# Refining an antibody against a Sphingomonas DUF6894 protein

The target is a DUF6894 family protein from Sphingomonas, or possibly one domain of it.

Target sequence: MSRYYFHREGAGDTSDPAGAELPDDGAVREWAKREALILGIEQIRQQGRLVLGSRVTVTDEDGAEVARVCVGDAIEVHE

The binder is an antibody Fv, made of heavy-chain (HC) and light-chain (LC) variable domains.

Starting design: VH: EVQLVESGGGLVQPGGSLRLSCAASGFTIRVYIIHWVRQAPGKGLEWVASIISKGIPISYADSVKGRFTISADTSKNTAYLQMNSLRAEDTAVYYCARELFENRGETIYFYMAFDYWGQGTLVTVSS VL: DIQMTQSPSSLSASVGDRVTITCRASQSIDDELAWYQQKPGKAPKLLIYSTDNLQSGVPSRFSGSRSGTDFTLTISSLQPEDFATYYCQQAYTYPLTFGQGTKVEIK

The site includes a helical face bearing Leu37, Ile41, Ile44 and Arg45, a strand from Arg49 to Val51 flanked by Gly48 and Leu52, and a stretch near the C-terminus that includes Ala74, Ile75, Glu76 and Val77. Residues are numbered sequentially along each chain, rather than by an antibody convention. Antibody residues carry an HC or LC label, and unlabelled ones belong to the target.

Every structure and binding outcome here comes from computation, not experiment. Each round applies substitutions to the current lead, initially the starting design, and compares the variant with it.

## Round 1: HC 105 and 109

With leucine in place of HC Gly105 and asparagine in place of HC Tyr109, both in CDR-H3, predicted affinity decreases. HC Gly105 only grazes target Leu52, while HC Tyr109 rests against Arg49. The variant has no reliable modelled pose, so its contacts are unknown, but asparagine may be too small to replace the ring's packing. The starting design stays.

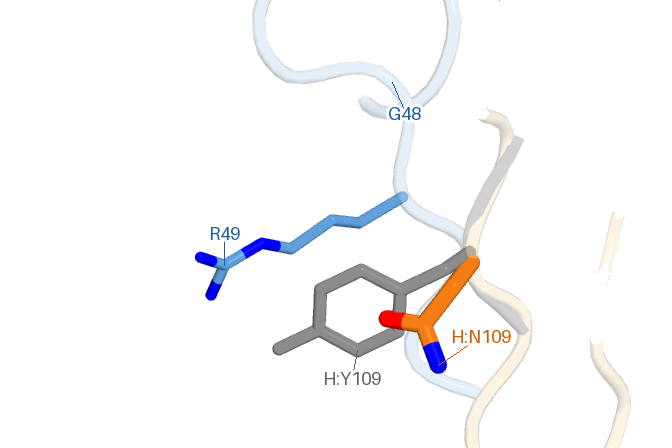
Asparagine in place of HC Tyr109, overlaid on the earlier pose near Gly48 and Arg49, with the old side chain gray, the new one orange and target residues blue. Throughout, dashed lines are the polar contacts of just the one model drawn; the description keeps to bonds found in a majority of the models.

## Round 2: HC 31, 105 and 108

This round puts asparagine in place of HC Val31, alanine in place of HC Gly105 and threonine in place of HC Ile108. Predicted affinity decreases, and the variant is set aside. In the lead, HC Val31 of CDR-H1 touches Val77, and HC Ile108 lies against Leu50, Leu52 and Val77 while pairing its backbone with that of Leu50. Polar groups plausibly suit these oily neighbours poorly, although the new complex is too uncertain to confirm it.

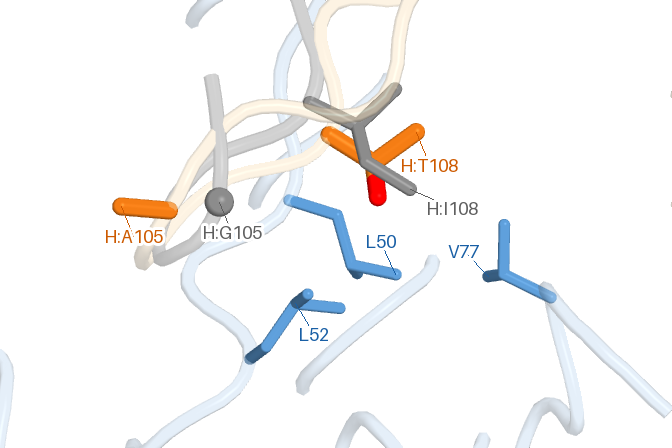
Threonine in place of HC Ile108 and alanine in place of HC Gly105, with target Leu50, Leu52 and Val77.

## Round 3: HC 58 and 110

Predicted affinity decreases with glutamine in place of HC Ile58 and methionine in place of HC Phe110. HC Ile58, in CDR-H2, leans on Arg45 and hydrogen-bonds to it through its backbone. HC Phe110 covers Ile44 and Leu50 and forms a backbone hydrogen bond with Gly48. Flexible methionine may fill that space less well than a rigid ring, but no dependable pose emerges and either substitution could be responsible. Neither is kept.

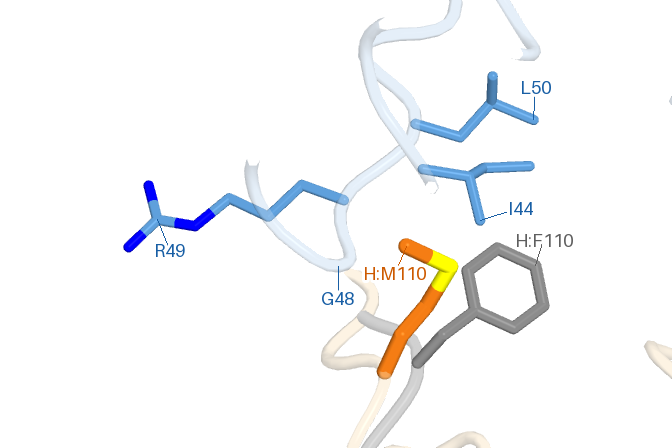
Methionine in place of HC Phe110, overlaid on the earlier pose beside target Ile44, Gly48 and Leu50.

## Round 4: HC 54, 106 and 112

The variant has asparagine in place of HC Lys54, leucine in place of HC Glu106 and isoleucine in place of HC Met112, and its predicted affinity decreases. HC Lys54 forms a salt bridge with Glu76, hydrogen-bonds to the Ala74 backbone and contacts Ile75. HC Glu106 pairs with Leu52 backbone to backbone, and HC Met112 brushes Ile44, Arg45 and Gly48. Asparagine cannot keep the salt bridge, but with the variant's placement unresolved, the cause stays open. The lead is unchanged.

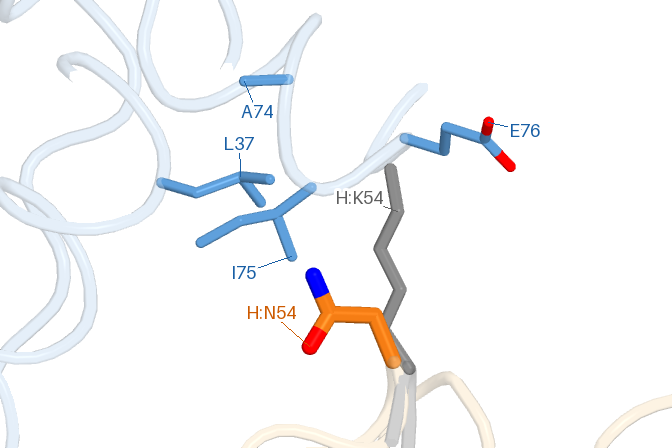
Asparagine in place of HC Lys54, overlaid on the earlier pose near target Ala74, Ile75 and Glu76.

## Round 5: HC 33 and LC 94

Valine in place of HC Ile33, together with phenylalanine in place of LC Tyr94, decreases predicted affinity. HC Ile33 sits against Ile44, and LC Tyr94 of CDR-L3 just reaches Arg45. The substitutions remove only a methyl group and a hydroxyl, yet the model can no longer place the antibody reliably. Such small changes to the contacts do not clearly explain the result, and both are dropped.

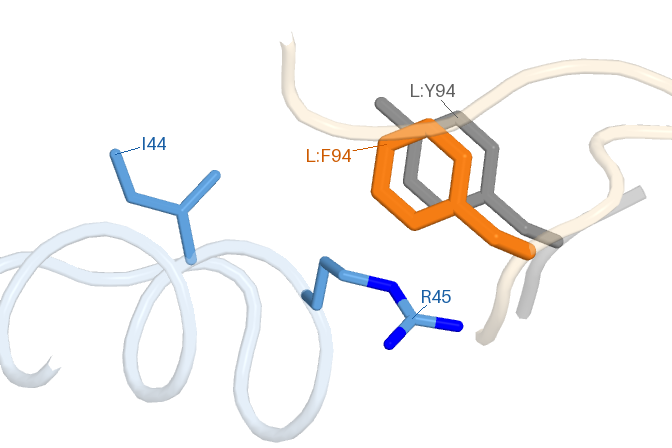
Phenylalanine in place of LC Tyr94, with target Ile44 and Arg45.

## Round 6: HC 54 and 108

Given tyrosine in place of HC Lys54 and glutamate in place of HC Ile108, predicted affinity decreases. The binding geometry is uncertain. Tyrosine gives up the charge that pairs with Glu76, and glutamate would bring a carboxylate among Leu50, Leu52 and Val77. Burying an unpartnered charge is usually costly, which makes it a reasonable suspect. The starting design remains the lead.

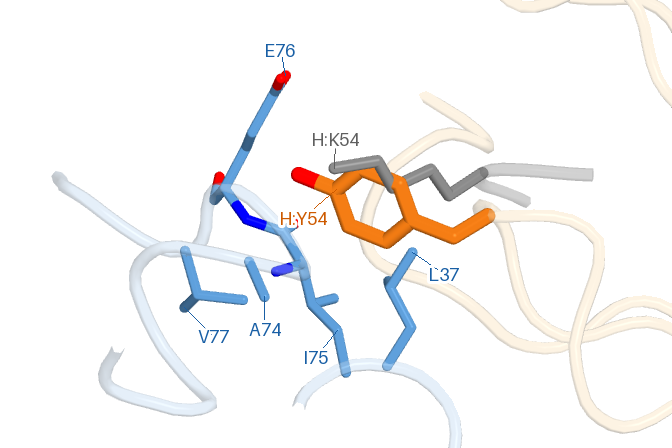
Tyrosine in place of HC Lys54, overlaid on the earlier pose near target Ala74, Ile75 and Glu76.

## Round 7: HC 107 and 112

Here the substitutions are asparagine in place of HC Thr107 and alanine in place of HC Met112. Predicted affinity decreases. HC Thr107 lies against Arg49, between residues whose backbones bond to the target. Threonine's branched side chain favors an extended backbone, so asparagine might loosen this pairing, while alanine would probably lose methionine's light touch on the helix. No trustworthy pose settles the matter, and the variant is discarded.

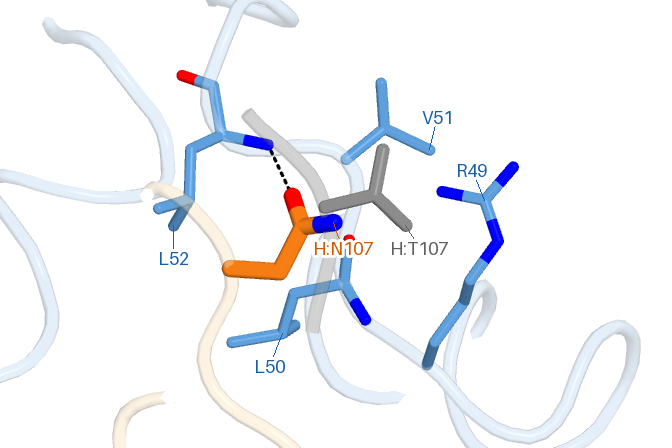
Asparagine in place of HC Thr107, alongside target Arg49, Leu50, Val51 and Leu52.

## Round 8: HC 54 and 56

With threonine in place of HC Lys54 and glutamine in place of HC Ile56, predicted affinity increases. Position 54 leaves Ala74, Ile75 and Glu76, and the threonine settles against Leu37 and Ile41. HC Ile56 touched both of these helix residues, whereas the glutamine contacts only Ile41. Nearby, HC Ile52 gains packing with Ile44 and the HC Pro57 backbone hydrogen-bonds to Arg45. HC Ile58 stops packing against Arg45, as does HC Ile108 against Val77.

CDR-H2 appears to reseat on the helix, where threonine's methyl group suits the nonpolar surface. The lysine's salt bridge is thus dispensable in this combination. Both substitutions enter the current lead and share the credit.

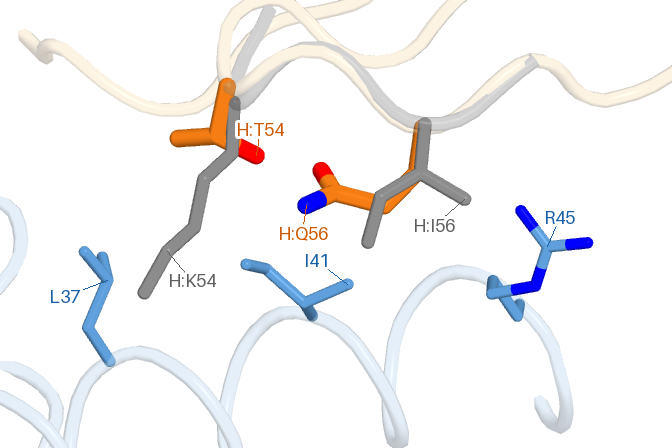
Threonine in place of HC Lys54 and glutamine in place of HC Ile56, with the old binder overlaid on the new pose near target Leu37, Ile41 and Arg45.

## Round 9: HC 56, 108 and 109

This variant carries lysine in place of HC Gln56, leucine in place of HC Ile108 and methionine in place of HC Tyr109. Its predicted affinity decreases, and it is not retained. The lead's residues contact Ile41, the Leu50 and Leu52 pair, and Arg49, respectively, while the new contacts cannot be read reliably. Lysine may be repelled by Arg45 on the same helix face. Leucine, though hydrophobic, lacks the branch next to the backbone (beta-branching) that suits isoleucine to a strand.

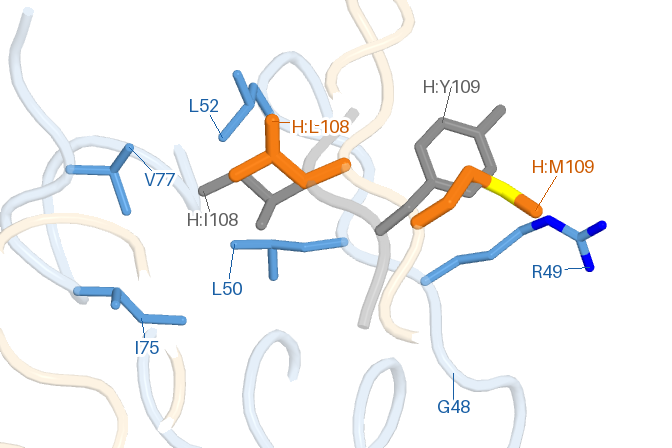
Leucine in place of HC Ile108 and methionine in place of HC Tyr109, with target Arg49, Leu50 and Leu52.

## Round 10: HC 108 and 109

For valine in place of HC Ile108 and aspartate in place of HC Tyr109, predicted affinity increases. Valine, also beta-branched, preserves the backbone hydrogen bond with Leu50 and the packing on Leu50 and Leu52. Aspartate replaces tyrosine's packing on Arg49 with a salt bridge, while HC Ile52 loses Ile44. The charge pair is a likely source of the gain, consistent with uncharged asparagine and methionine appearing in earlier, lower-ranked variants, but it is not tested alone. Both substitutions are carried forward.

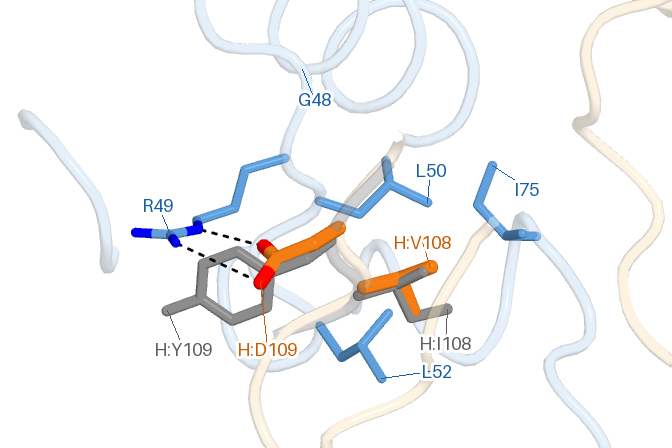
Valine in place of HC Ile108 and aspartate in place of HC Tyr109, with target Arg49, Leu50 and Leu52.

## Round 11: HC 28 and 31

Predicted affinity decreases sharply with tyrosine in place of HC Thr28 and isoleucine in place of HC Val31. In the current lead, HC Thr28 shares a backbone hydrogen bond with His78, and HC Val31 now nestles against Ile44 and Ile75. Both replacements are larger and may crowd CDR-H1, though the modelled complex is too doubtful to show a clash. The lead stands.

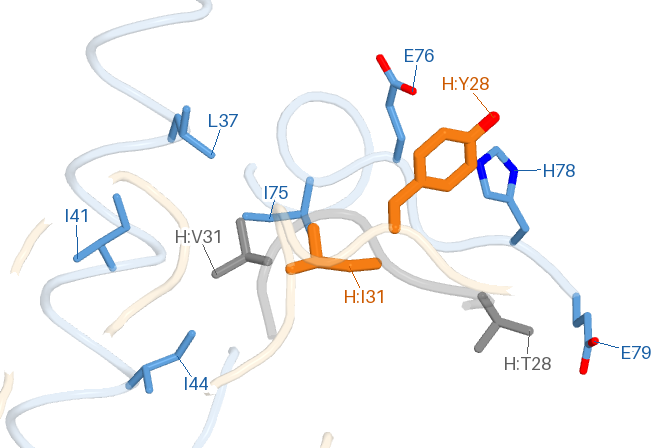
Isoleucine in place of HC Val31 and tyrosine in place of HC Thr28, overlaid on the earlier pose near target Ile44, Ile75 and His78.

## Round 12: HC 108 and 109

Alanine in place of HC Val108 and tyrosine in place of HC Asp109 bring a large decrease in predicted affinity. Alanine offers Leu50 and Leu52 little to pack against, and tyrosine cannot form the salt bridge with Arg49. The variant finds no convincing pose and is dropped. Because earlier leads accommodate this tyrosine alongside isoleucine, the small side chain at HC 108 probably contributes.

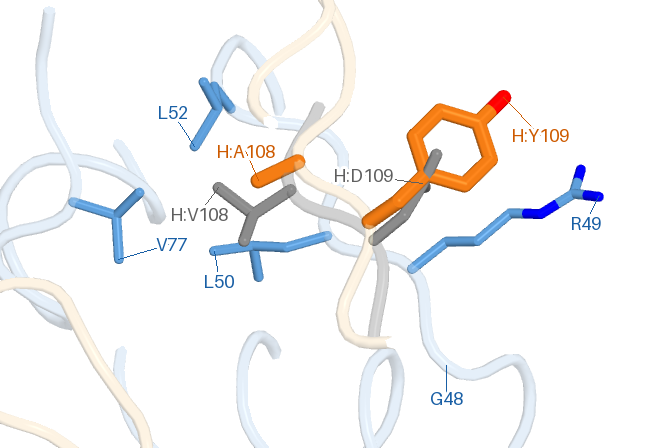
Alanine in place of HC Val108 and tyrosine in place of HC Asp109, with target Arg49, Leu50 and Leu52.

## Round 13: HC 54 and 110

With aspartate in place of HC Thr54 and alanine in place of HC Phe110, predicted affinity decreases steeply. Aspartate would put a charge beside Leu37 and Ile41, and alanine removes the ring that spans Ile44, Gly48 and Leu50. Either could undermine hydrophobic packing, but the antibody's position is unresolved. Neither substitution goes forward.

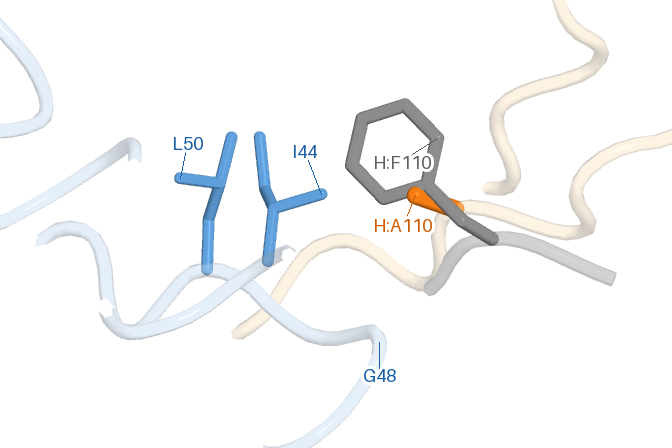
Alanine in place of HC Phe110, with target Ile44, Gly48 and Leu50.

## Round 14: HC 28, 56 and 109

The round combines asparagine in place of HC Thr28, tyrosine in place of HC Gln56 and tyrosine in place of HC Asp109. Predicted affinity decreases greatly, leaving the lead as it is. The charge pair with Arg49 is again forfeited. A bulky ring may also fit poorly by Ile41, and asparagine could disturb the backbone bond to His78. Lacking a credible pose, these remain conjectures.

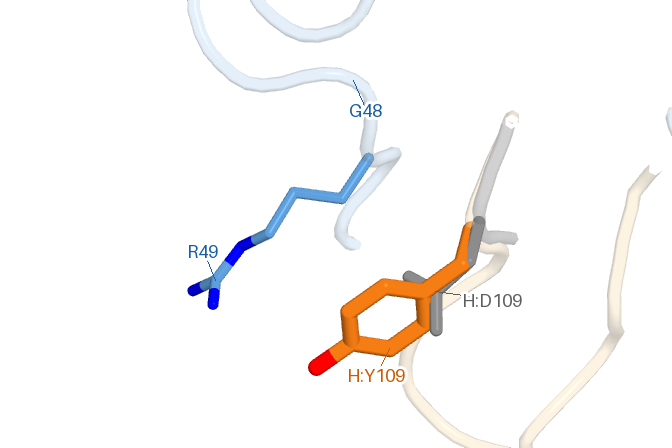
Tyrosine in place of HC Asp109, with target Gly48 and Arg49.

## Round 15: HC 27, 103 and 105

With glutamine in place of HC Phe27, arginine in place of HC Asn103 and leucine in place of HC Gly105, predicted affinity increases greatly. HC Asn103 only skims Leu52, Val77 and His78, whereas the longer, positive arginine forms a salt bridge with Glu76. The glutamine lightly touches Val77, where phenylalanine had no steady contact, and leucine grazes Leu52 as glycine did. HC Ile52 regains Ile41, and HC Val31 loses Ile44.

The salt bridge is the most plausible contributor, since it engages the acidic residue that lost its lysine partner in round 8. Leucine at HC 105 also appears in the round 1 variant, a reminder that a substitution cannot be judged apart from its companions. All three join the current lead.

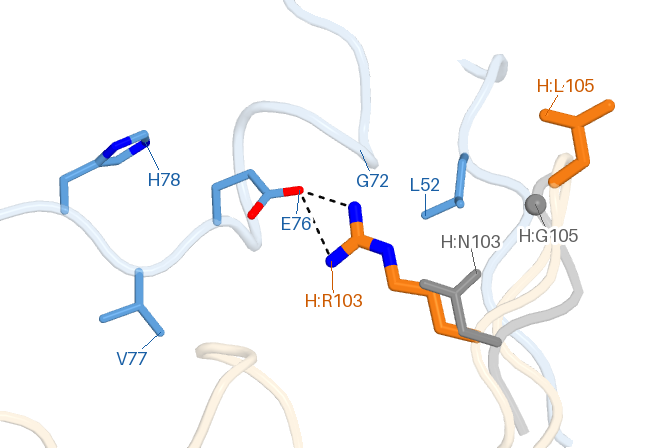
Arginine in place of HC Asn103 and leucine in place of HC Gly105, with target Leu52, Glu76, Val77 and His78.

## Round 16: HC 108 and 109

Serine in place of both HC Val108 and HC Asp109 decreases predicted affinity by a wide margin. The antibody adopts a different pose, in which neither serine holds a steady target contact. Gone are valine's packing on Leu50 and Leu52, its backbone bond to Leu50 and aspartate's salt bridge with Arg49. This suggests that the pair helps anchor CDR-H3, and the lead keeps both.

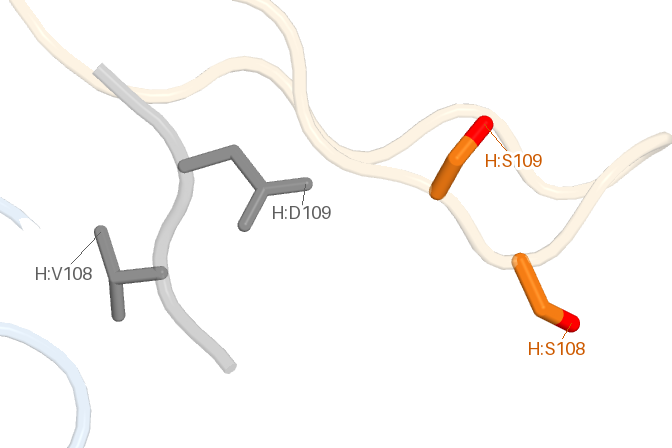
Serine in place of HC Val108 and HC Asp109, with the old binder overlaid on the new pose and no target residue near enough to draw.

## Round 17: HC 29, 30 and 56

This variant has tryptophan in place of HC Ile29, valine in place of HC Arg30 and methionine in place of HC Gln56. Predicted affinity decreases markedly. Tryptophan keeps the contact with Ile75 and adds Glu76, and methionine keeps Ile41 and adds Arg45. HC Ile33 and HC Ile52 gain Ile44, and HC Thr107 gains Arg49. Valine still touches Ile75 and Val77, but loses arginine's packing on Glu76 and its hydrogen bonds to the Ala74 and Ile75 backbones. Those bonds may be worth more than the added packing. The variant is not adopted.

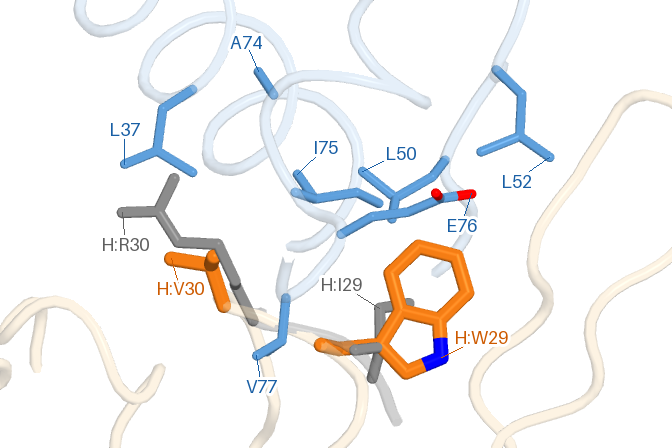
Valine in place of HC Arg30 and tryptophan in place of HC Ile29, with target Ala74, Ile75, Glu76 and Val77.

## The resulting design

The round 15 lead is the best overall, with a confidently modelled interface and far higher predicted affinity than the start. Its substitutions are HC Gln27, HC Thr54, HC Gln56, HC Arg103, HC Leu105, HC Val108 and HC Asp109.

Final design: VH: EVQLVESGGGLVQPGGSLRLSCAASGQTIRVYIIHWVRQAPGKGLEWVASIISTGQPISYADSVKGRFTISADTSKNTAYLQMNSLRAEDTAVYYCARELFERRLETVDFYMAFDYWGQGTLVTVSS VL: DIQMTQSPSSLSASVGDRVTITCRASQSIDDELAWYQQKPGKAPKLLIYSTDNLQSGVPSRFSGSRSGTDFTLTISSLQPEDFATYYCQQAYTYPLTFGQGTKVEIK

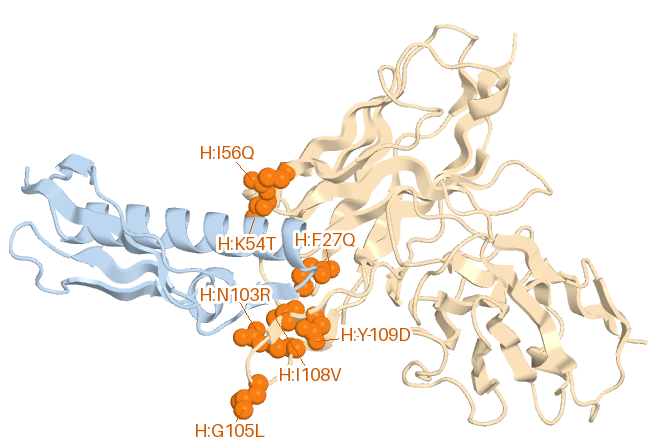
The whole final complex, with the target pale blue, the antibody pale orange and side chains that differ from the start as orange spheres.

## What this target wants from a binder

The predictions favor a CDR-H3 that runs along the target's strand, with HC Glu106, HC Val108 and HC Phe110 bonding through their backbones to Leu52, Leu50 and Gly48. They favor a beta-branched hydrophobic side chain at HC 108 and an aromatic ring at HC 110, against Ile44 and Leu50. Complementary charges flank this core: an acid at HC 109 for Arg49 and a base at HC 103 for Glu76.

On the helix, the favored arrangement has HC Ile52, a compact HC Thr54 and an uncharged, polar HC Gln56 around Ile41, with the HC Pro57 backbone bonded to Arg45. In CDR-H1, HC Ile29 and HC Val31 cover Ile75, while HC Arg30 holds the backbone of Ala74 and Ile75.

The predictions disfavor variants that put small or polar residues at HC 108, shrink HC Phe110, remove the charge of HC Asp109, enlarge the CDR-H1 side chains or trade HC Arg30's hydrogen bonds for packing. Since every round changes several residues, each positional preference is an inference.